The target is mL53, a protein of the mitochondrial ribosome's large subunit, from the fungal order Zoopagales. The sequence used here may cover just one domain.

Target: MTSIVRHLTQVTATIPSMHRGNKSCRVFLARIMTDEALRSNPTCKFQVNLVDDIQQASQLHVVFRDGLKMDLATASMKPEEILEAVGKHARKLQDKADAMG

Starting design, a 94-residue minibinder: SNRPFNESLAAHKEFVAFQQEVSDFVDSQPKLSEAQKRFLKNRVLGSYIRLLLFVEDNWDGMSPAQQQLMLDLLAEDLERSEKLIEKMKKKYNQ

A model of the two together, with the target as the first chain:
Amino acid sequence: MTSIVRHLTQVTATIPSMHRGNKSCRVFLARIMTDEALRSNPTCKFQVNLVDDIQQASQLHVVFRDGLKMDLATASMKPEEILEAVGKHARKLQDKADAMG
Amino acid sequence: SNRPFNESLAAHKEFVAFQQEVSDFVDSQPKLSEAQKRFLKNRVLGSYIRLLLFVEDNWDGMSPAQQQLMLDLLAEDLERSEKLIEKMKKKYNQ
Repeated sequence: MTSIVRHLTQVTATIPSMHRGNKSCRVFLARIMTDEALRSNPTCKFQVNLVDDIQQASQLHVVFRDGLKMDLATASMKPEEILEAVGKHARKLQDKADAMG
Repeated sequence: SNRPFNESLAAHKEFVAFQQEVSDFVDSQPKLSEAQKRFLKNRVLGSYIRLLLFVEDNWDGMSPAQQQLMLDLLAEDLERSEKLIEKMKKKYNQ
């Protein structure tokens, strides 16, 4: 399966707390930011805003190669839910690319 | 006593400052393509996120002494990385 990163142009995370209840966004980033994935699309801009306010909800902003923008309230999501939401559109783009080629 | 991870990790504030310094240094390198610059920044960021997750995942199973050791190692990693950047800056100033 081709990495999700291949279909992204920007990933911006605001991670307002490092306590246990807010790690899903970090887990998502750790899973997608493999060396293989990063080499496959070195132009994708990753940005993480780490803040020391445990009351601020974590958020993830993703831009896909086709221009689709996705904003996720990751504080209430499991890592698997984040992966599915982003991966669903990434698979659609991959299927389109495979059909073209 | 068992400290909450986020209250014990002042190093993540220092990481934010360190990441800006890494970004500025990488961006200043005339021999790197834009793709190479982006890959390096992304690689450093991803590695540090994994380190923080490892510490967070194991934090509650650590004694207070082990927790302090992990914070010391995170700070040492940042210091080591800062020294490497200083070496690279000196090399390119020649």

The site on the target combines a helical face (Arg26, Val27, Leu29, Ala30, Asp35, Leu38, Arg39), strand residues (Lys45, Phe46, Val48, Leu50) and loops that include Met18, Arg20, Lys23, Met33 and Pro42 to Cys44. The binder starts with its second helix lying across this surface and its first helix touching Met18 and Leu50. Every structure and outcome below is a model's prediction, plausible but untested by experiment.

Each round edits the running best, which is initially the starting design.

## Round 1: V16P+R38Y

The binder's Val16 rests against target Leu50, while its Arg38 lies along the target's Pro42 to Lys45. Can V16P+R38Y be expected to help binding? No, it is predicted to be very detrimental.

The model cannot place this variant reliably. Proline tends to disrupt a helix, and tyrosine lacks arginine's flexibility, so either edit could be responsible.

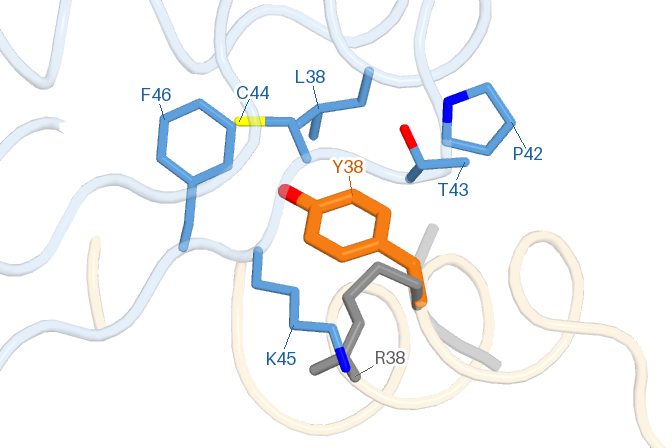
R38Y beside target Pro42 to Phe46, with the old side chain gray, the new one orange and the target's residues blue. Throughout, dashed lines are the polar contacts of just the one model drawn; the discussion ignores those that don't recur across predictions.

## Round 2: F15Y+V16T

Phe15 and Val16, on the binder's first helix, both touch target Leu50. How would you describe the predicted impact of F15Y+V16T on binding? Negligible, most likely, and the running best stays.

Tyr15 makes no lasting contact, and Thr16 only grazes Leu50. Since both can become more polar at little cost, this patch probably contributes little.

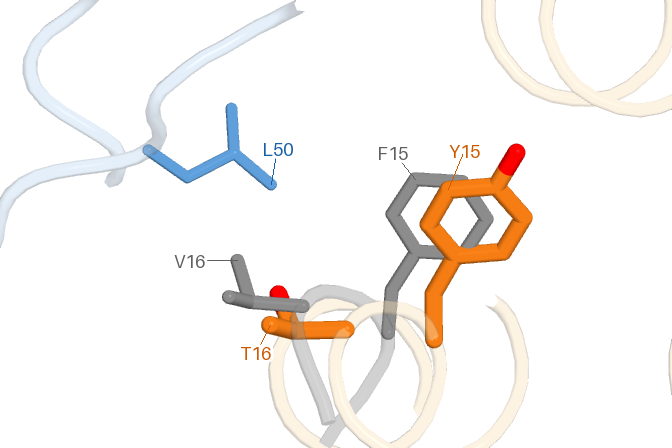
F15Y+V16T near target Leu50.

## Round 3: N42V

The binder's Asn42 sits against target Leu38 and Phe46 and hydrogen-bonds to the backbone of Cys44 and Phe46. Is N42V predicted to enhance affinity, reduce it or leave it alone? To reduce it.

The docking becomes uncertain. Valine's side chain cannot form hydrogen bonds and its branched shape is less at home in a helix, both plausible costs.

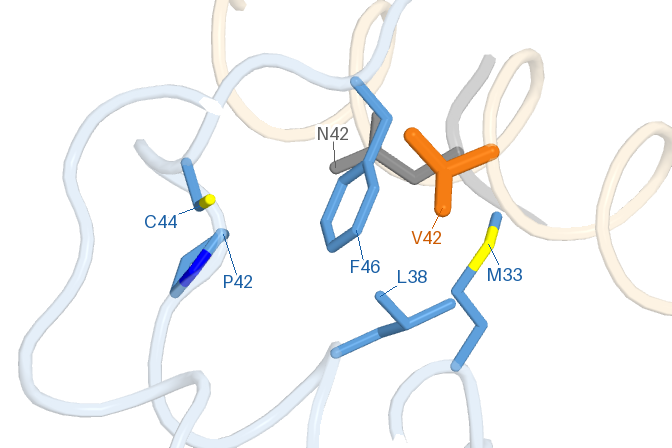
N42V among target Met33, Leu38, Cys44 and Phe46.

## Round 4: E56D

Glu56, on the binder's second helix, forms a salt bridge with target Arg26. Can E56D be regarded as beneficial in the model? No, it is inconsequential, and it is not kept.

Asp56 makes the same salt bridge. The long, flexible arginine can presumably accommodate a shorter acid.

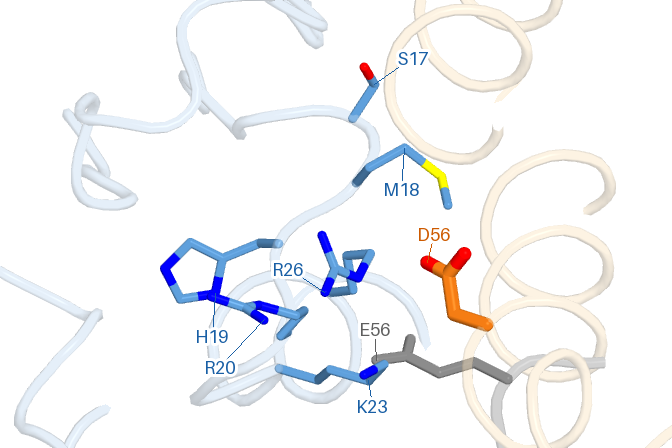
E56D near target Arg20, Lys23 and Arg26.

## Round 5: R38Y+E56S

The binder's Arg38 follows target Pro42 to Lys45, and its Glu56 pairs with target Arg26. What impact should we expect R38Y+E56S to have on binding? A strongly negative one, most likely.

No dependable complex emerges. Serine gives up the charge that aspartate preserved, but R38Y was also in round 1's poor variant, so the blame cannot be divided.

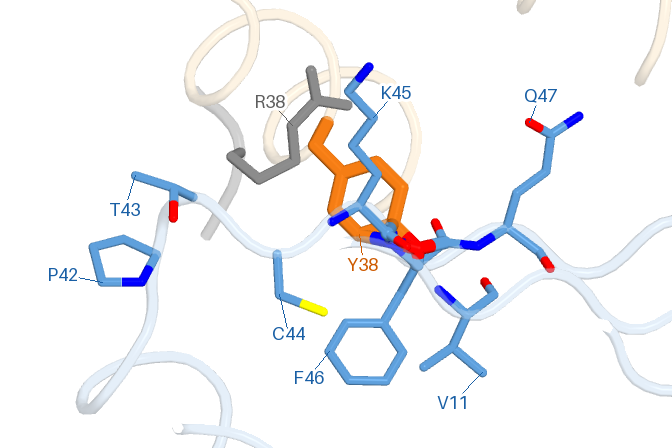
R38Y alongside target Pro42 to Gln47.

## Round 6: N6S+R43D

Asn6, on the binder's first helix, touches target Met18. Arg43, on its second, lies against target Asp35 in a salt bridge. Would you class N6S+R43D as enhancing, reducing or neutral for predicted affinity? Reducing.

The model is unsure where this variant sits. Aspartate at binder position 43 would face another acid, making repulsion a reasonable suspect, though N6S may contribute.

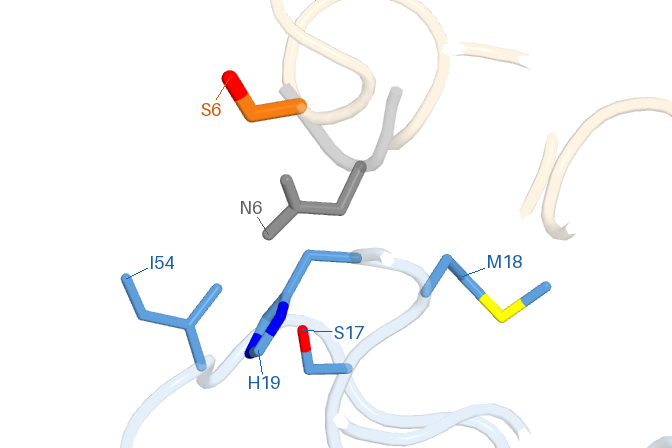
N6S near target Ser17, Met18 and His19, with the variant laid onto the earlier design's pose.

## Round 7: N6D+L53E

The binder's Asn6 meets target Met18, and its Leu53 nestles among target Lys23, Arg26 and Val27. Is N6D+L53E expected to benefit engagement of the target? No, it is detrimental.

There is no trustworthy placement. An acid might seem suited to lysine and arginine neighbours, but leucine probably covers their hydrocarbon stems and Val27, which glutamate would do poorly. The effect of N6D cannot be separated out.

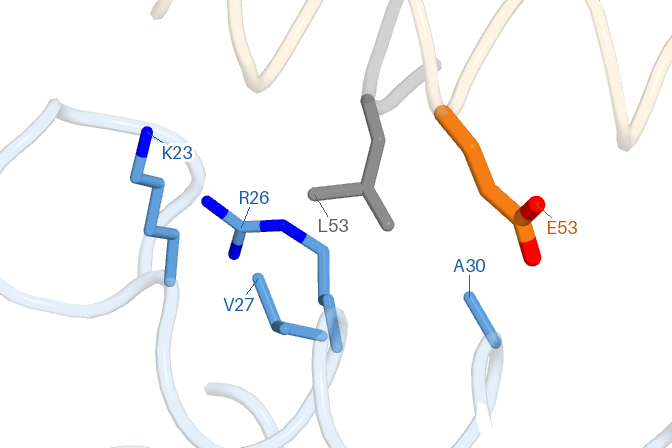
L53E beside target Lys23, Arg26, Val27 and Ala30, with the variant superimposed on the earlier pose.

## Round 8: N6M+H12N

On the binder's first helix, Asn6 contacts target Met18 and His12 contacts target Leu50. How is N6M+H12N predicted to affect binding? Very negatively, most likely.

The model finds no convincing arrangement. Asparagine is smaller than histidine and a poor helix former, but these modest contacts do not explain so large a drop.

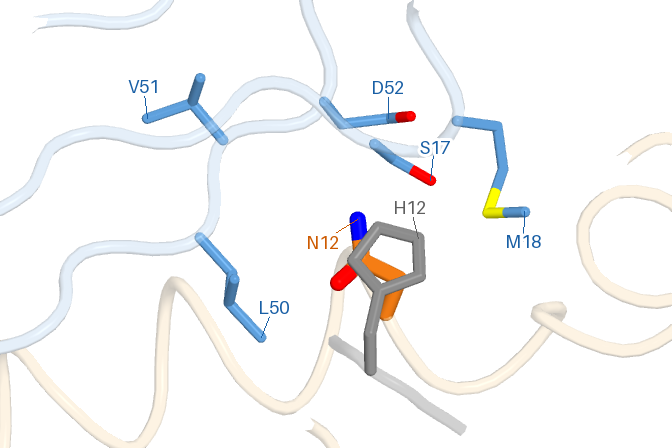
H12N near target Met18 and Leu50.

## Round 9: R43Y+L53F

The binder's Arg43 pairs with target Asp35, and its Leu53 fits against target Lys23, Arg26 and Val27. Does the model make R43Y+L53F affinity-enhancing, affinity-reducing or neutral? Sharply affinity-reducing.

The binding position is left unresolved. Tyrosine cannot supply the salt bridge, and phenylalanine may be too bulky for leucine's place. Either could be enough.

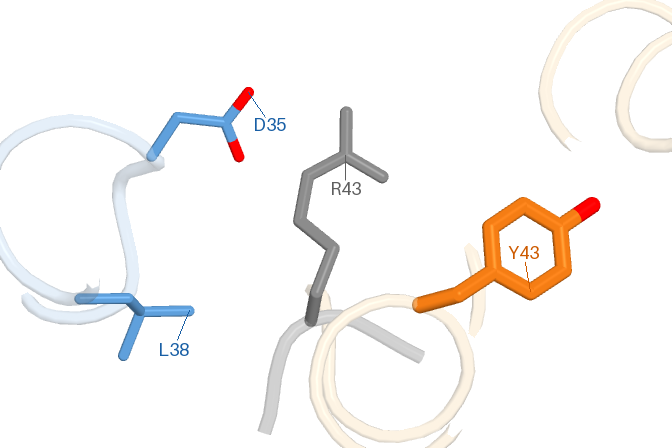
R43Y by target Asp35 and Leu38, with the variant overlaid on the earlier pose.

## Round 10: L53D+E56K

The binder's Leu53 covers target Lys23, Arg26 and Val27, and its Glu56 is attracted to that same Arg26. Can L53D+E56K be counted as a predicted benefit? No, it is highly detrimental.

Again the complex is uncertain. The pair removes a hydrophobic side chain and puts a positive charge beside a positive patch of the target, and both changes may hurt.

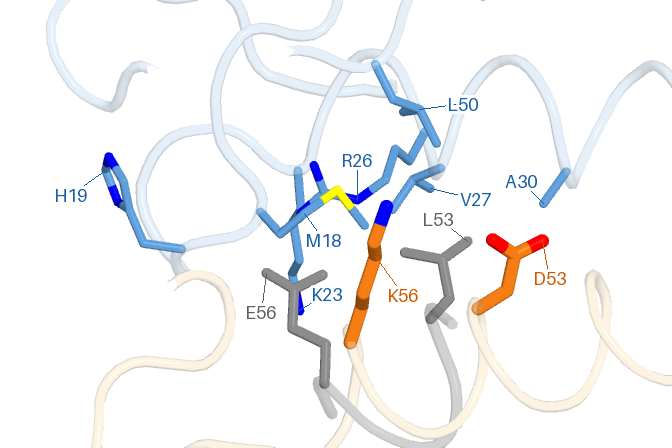
L53D+E56K near target Lys23, Arg26 and Val27, with the variant set onto the earlier pose.

## Round 11: L52E

Leu52, on the binder's second helix, has no consistent contact with the target. How would you describe the modelled impact of L52E on binding? Positive, most likely, and this variant becomes the running best.

Glu52 forms a salt bridge with target Arg26. Elsewhere, binder Glu56 picks up contact with target Arg20, and binder Phe15 leaves target Leu50. The gain probably comes from offering the basic patch another acid while leaving binder Leu53 in place.

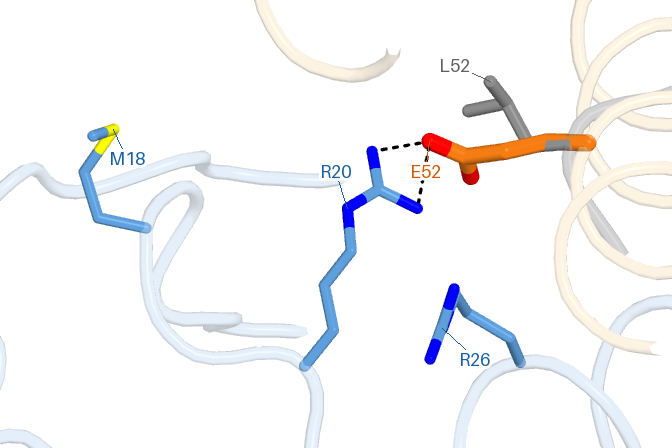
L52E near target Met18, Arg20 and Arg26.

## Round 12: E56L

With L52E now included, the binder's Glu56 touches target Arg20 and still pairs with Arg26. Is E56L expected to be affinity-enhancing, affinity-reducing or neutral? Affinity-reducing.

Leu56 contacts target Met18, Arg20, Lys23 and Arg26. Binder Phe5 and His12 also reach Met18, and His12 hydrogen-bonds to target Ser17, while binder Ile49 loses target Leu29. The extra packing apparently cannot replace the charge, which fits aspartate's being tolerated here.

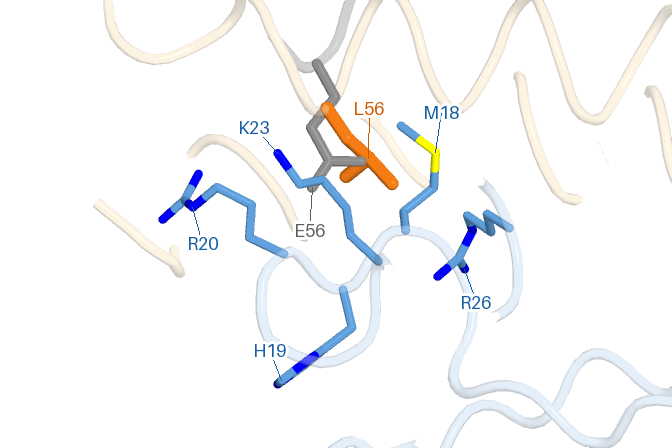
E56L among target Met18, Arg20, Lys23 and Arg26.

## Round 13: R43Y

The binder's Arg43 still holds its salt bridge to target Asp35. Is R43Y by itself predicted to be beneficial? No, it is severely detrimental.

This single edit is enough to make the docking unreliable. Together with the R43D variant, it suggests that the position needs a positive charge opposite the target's acid.

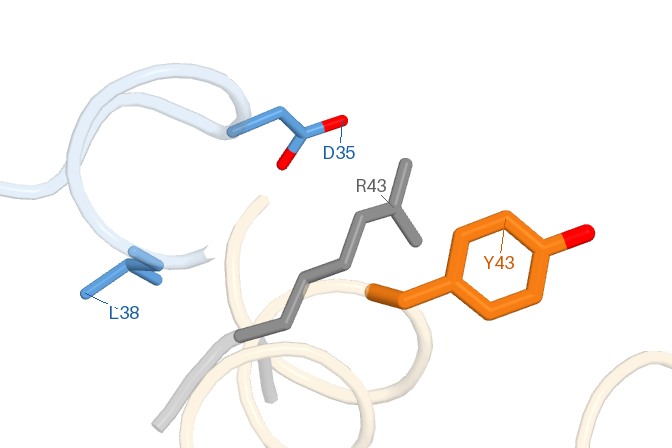
R43Y facing target Asp35 and Leu38, with the variant placed on the earlier pose.

## Round 14: L9I+E56L

In the running best, binder Leu9 leans on target Met18, and binder Glu56 meets target Arg20 and Arg26. What is the expected impact of L9I+E56L on binding? Negative, most likely.

Ile9 only brushes target Ser17, while Leu56 touches target Met18, His19 and Arg26 without a salt bridge. Small gains elsewhere, including a hydrogen bond from binder Asn42 to the target's Phe46 backbone, do not compensate. The result resembles E56L alone, so the missing acid is probably a sufficient explanation.

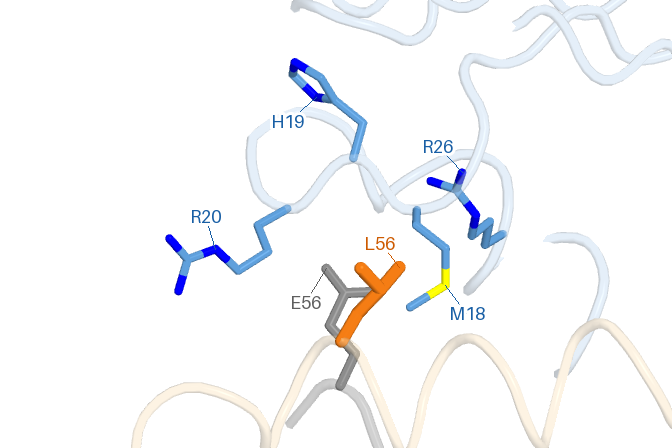
E56L beside target Met18, His19, Arg20 and Arg26.

## Round 15: F39L+N42W

The binder's Phe39 lies on target Leu38 and Arg39. Its Asn42 touches target Leu38 and Phe46 and hydrogen-bonds to the Cys44 backbone. Should F39L+N42W be classed as enhancing, reducing or neutral for modelled affinity? Strongly reducing.

The model settles on no clear placement. Tryptophan probably crowds a space suited to asparagine, and leucine offers less surface than phenylalanine, but neither edit is tested alone.

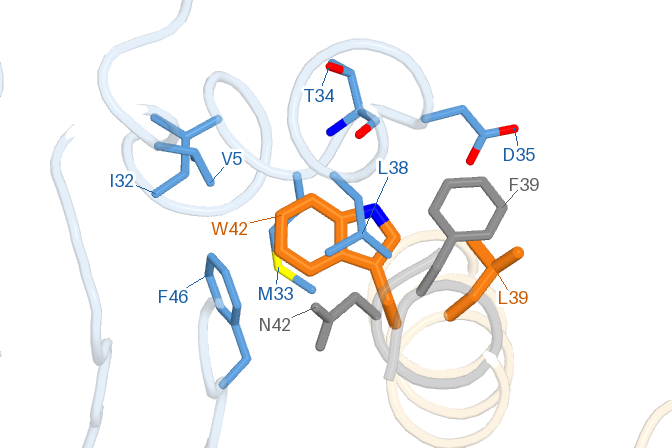
F39L+N42W near target Met33, Asp35, Leu38 and Phe46.

## Round 16: D57S

Asp57, toward the end of the binder's second helix, forms a salt bridge with target Lys23. Can we expect D57S to benefit binding? No, it is predicted to be very detrimental.

The variant cannot be docked with any certainty. Serine is short and uncharged, so the size of the loss suggests that this charge pair is an important anchor.

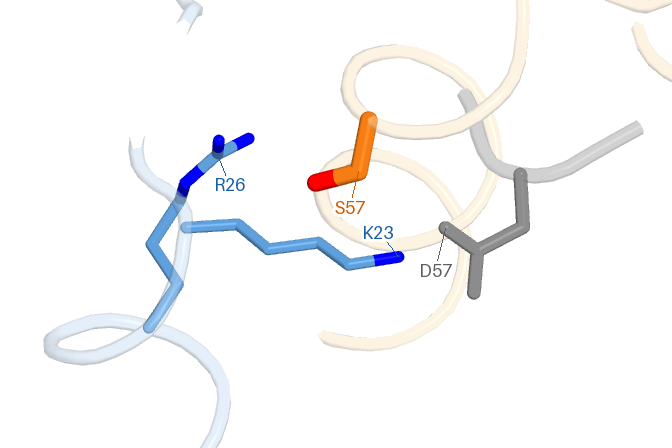
D57S near target Lys23 and Arg26, with the variant mapped onto the earlier pose.

## Round 17: L53D

The binder's Leu53 remains tucked against target Lys23, Arg26 and Val27. How would you describe the predicted impact of L53D alone? Strongly negative, most likely.

No reliable binding mode appears, even with binder Glu56 intact. Every variant replacing Leu53, whether with an acid or with phenylalanine, has fared poorly, which suggests that both its hydrophobicity and its shape matter.

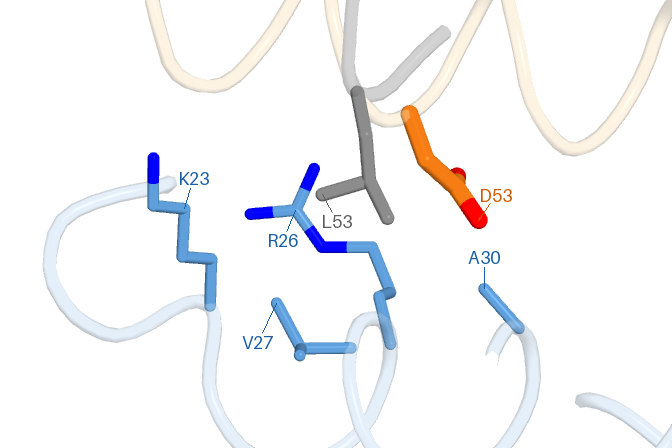
L53D against target Lys23, Arg26, Val27 and Ala30, with the variant laid over the earlier pose.

## Round 18: R38F+N42V

The binder's Arg38 runs along target Pro42 to Lys45, and its Asn42 contacts target Leu38, Phe46 and the Cys44 backbone. Is R38F+N42V predicted to enhance affinity, reduce it or be neutral? To reduce it greatly.

The complex is poorly defined. N42V was already unfavorable alone, and phenylalanine at binder position 38 may add to the cost. Both edits strip polar groups from beside the target's exposed backbone.

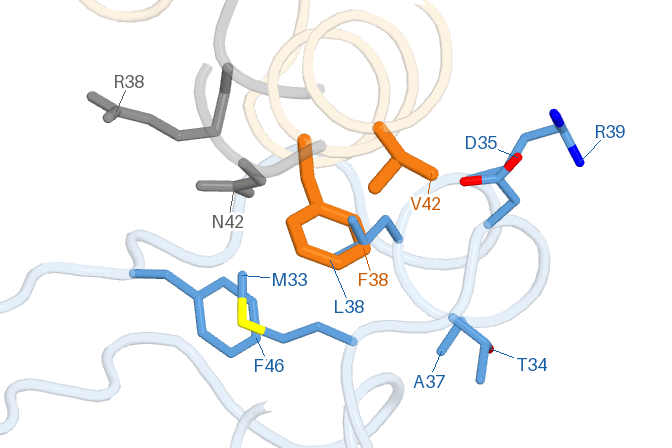
R38F+N42V near target Met33, Leu38, Arg39 and Phe46.

## Round 19: K37F+G46A

On the binder's second helix, Lys37 makes no persistent target contact and Gly46 just skims target Met33. Can K37F+G46A be regarded as beneficial for predicted binding? Yes, greatly so, and it becomes the running best.

Ala46 now packs against target Met33, while Phe37 has no regular contact with the target. Binder Arg38 and Lys41 gain hydrogen bonds to the target backbone at Thr43 and Phe46, respectively. Arg38 also comes close to the like-charged target Lys45 and leaves Pro42 and Cys44, and binder Ala35 loses Pro42 too.

Alanine plausibly fills a small gap and steadies the helix better than glycine. Phe37 could be acting within the binder, however, so the credit belongs to the pair.

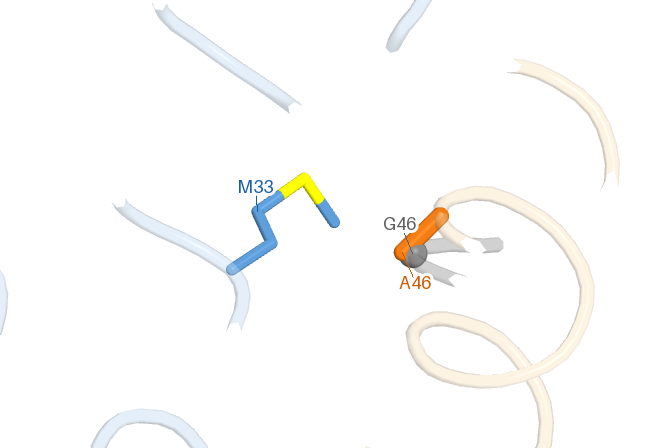
G46A next to target Met33.

## What this target wants

The best design overall carries L52E+K37F+G46A. It is predicted to bind far better than the start, with a confidently modelled interface.

Final design: SNRPFNESLAAHKEFVAFQQEVSDFVDSQPKLSEAQFRFLKNRVLASYIRLELFVEDNWDGMSPAQQQLMLDLLAEDLERSEKLIEKMKKKYNQ

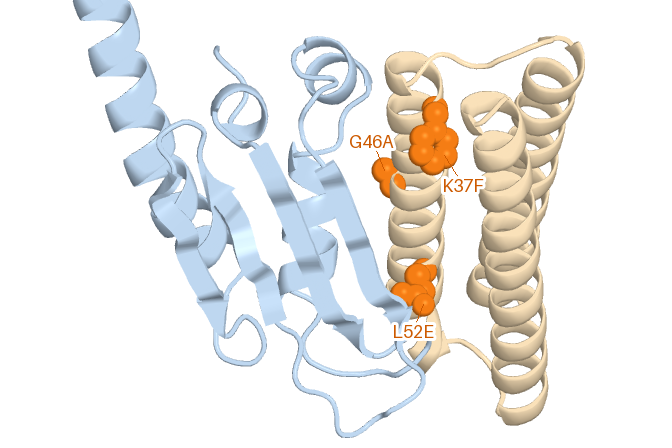
The whole final complex, with the target pale blue, the binder pale orange and the side chains that differ from the start as orange spheres.

The binder's second helix carries the interface. Its first helix no longer makes steady contact, and Leu71 and Leu74 on its third helix now meet target Met18.

The predictions favor acids facing the target's basic patch. Binder Glu52 pairs with Arg26 and also hydrogen-bonds to Ser17 and the Met18 backbone, while binder Asp57 pairs with Lys23 and binder Asp60 with Arg20. Position 56 also did best as an acid, although in the final model it only rests against target Lys23. Farther along, the charges reverse, and target Asp35 calls for the binder's Arg43.

Between these charges, the predictions favor well-fitted nonpolar side chains: binder Leu53 against target Val27 and its basic neighbours, binder Ile49 against target Leu29, and probably a small alanine at binder position 46 against target Met33. The target's exposed backbone is met by the binder's long, polar Arg38, Lys41 and Arg50. Binder position 42 does best as a compact asparagine, though its hydrogen bonds are absent from the final model.

The predictions argue against putting an acid at binder position 53, removing the charge at 43, 56 or 57, or placing valine at 42. Aromatic replacements at 38, 42 and 53 also look risky, though they were tried only alongside other edits.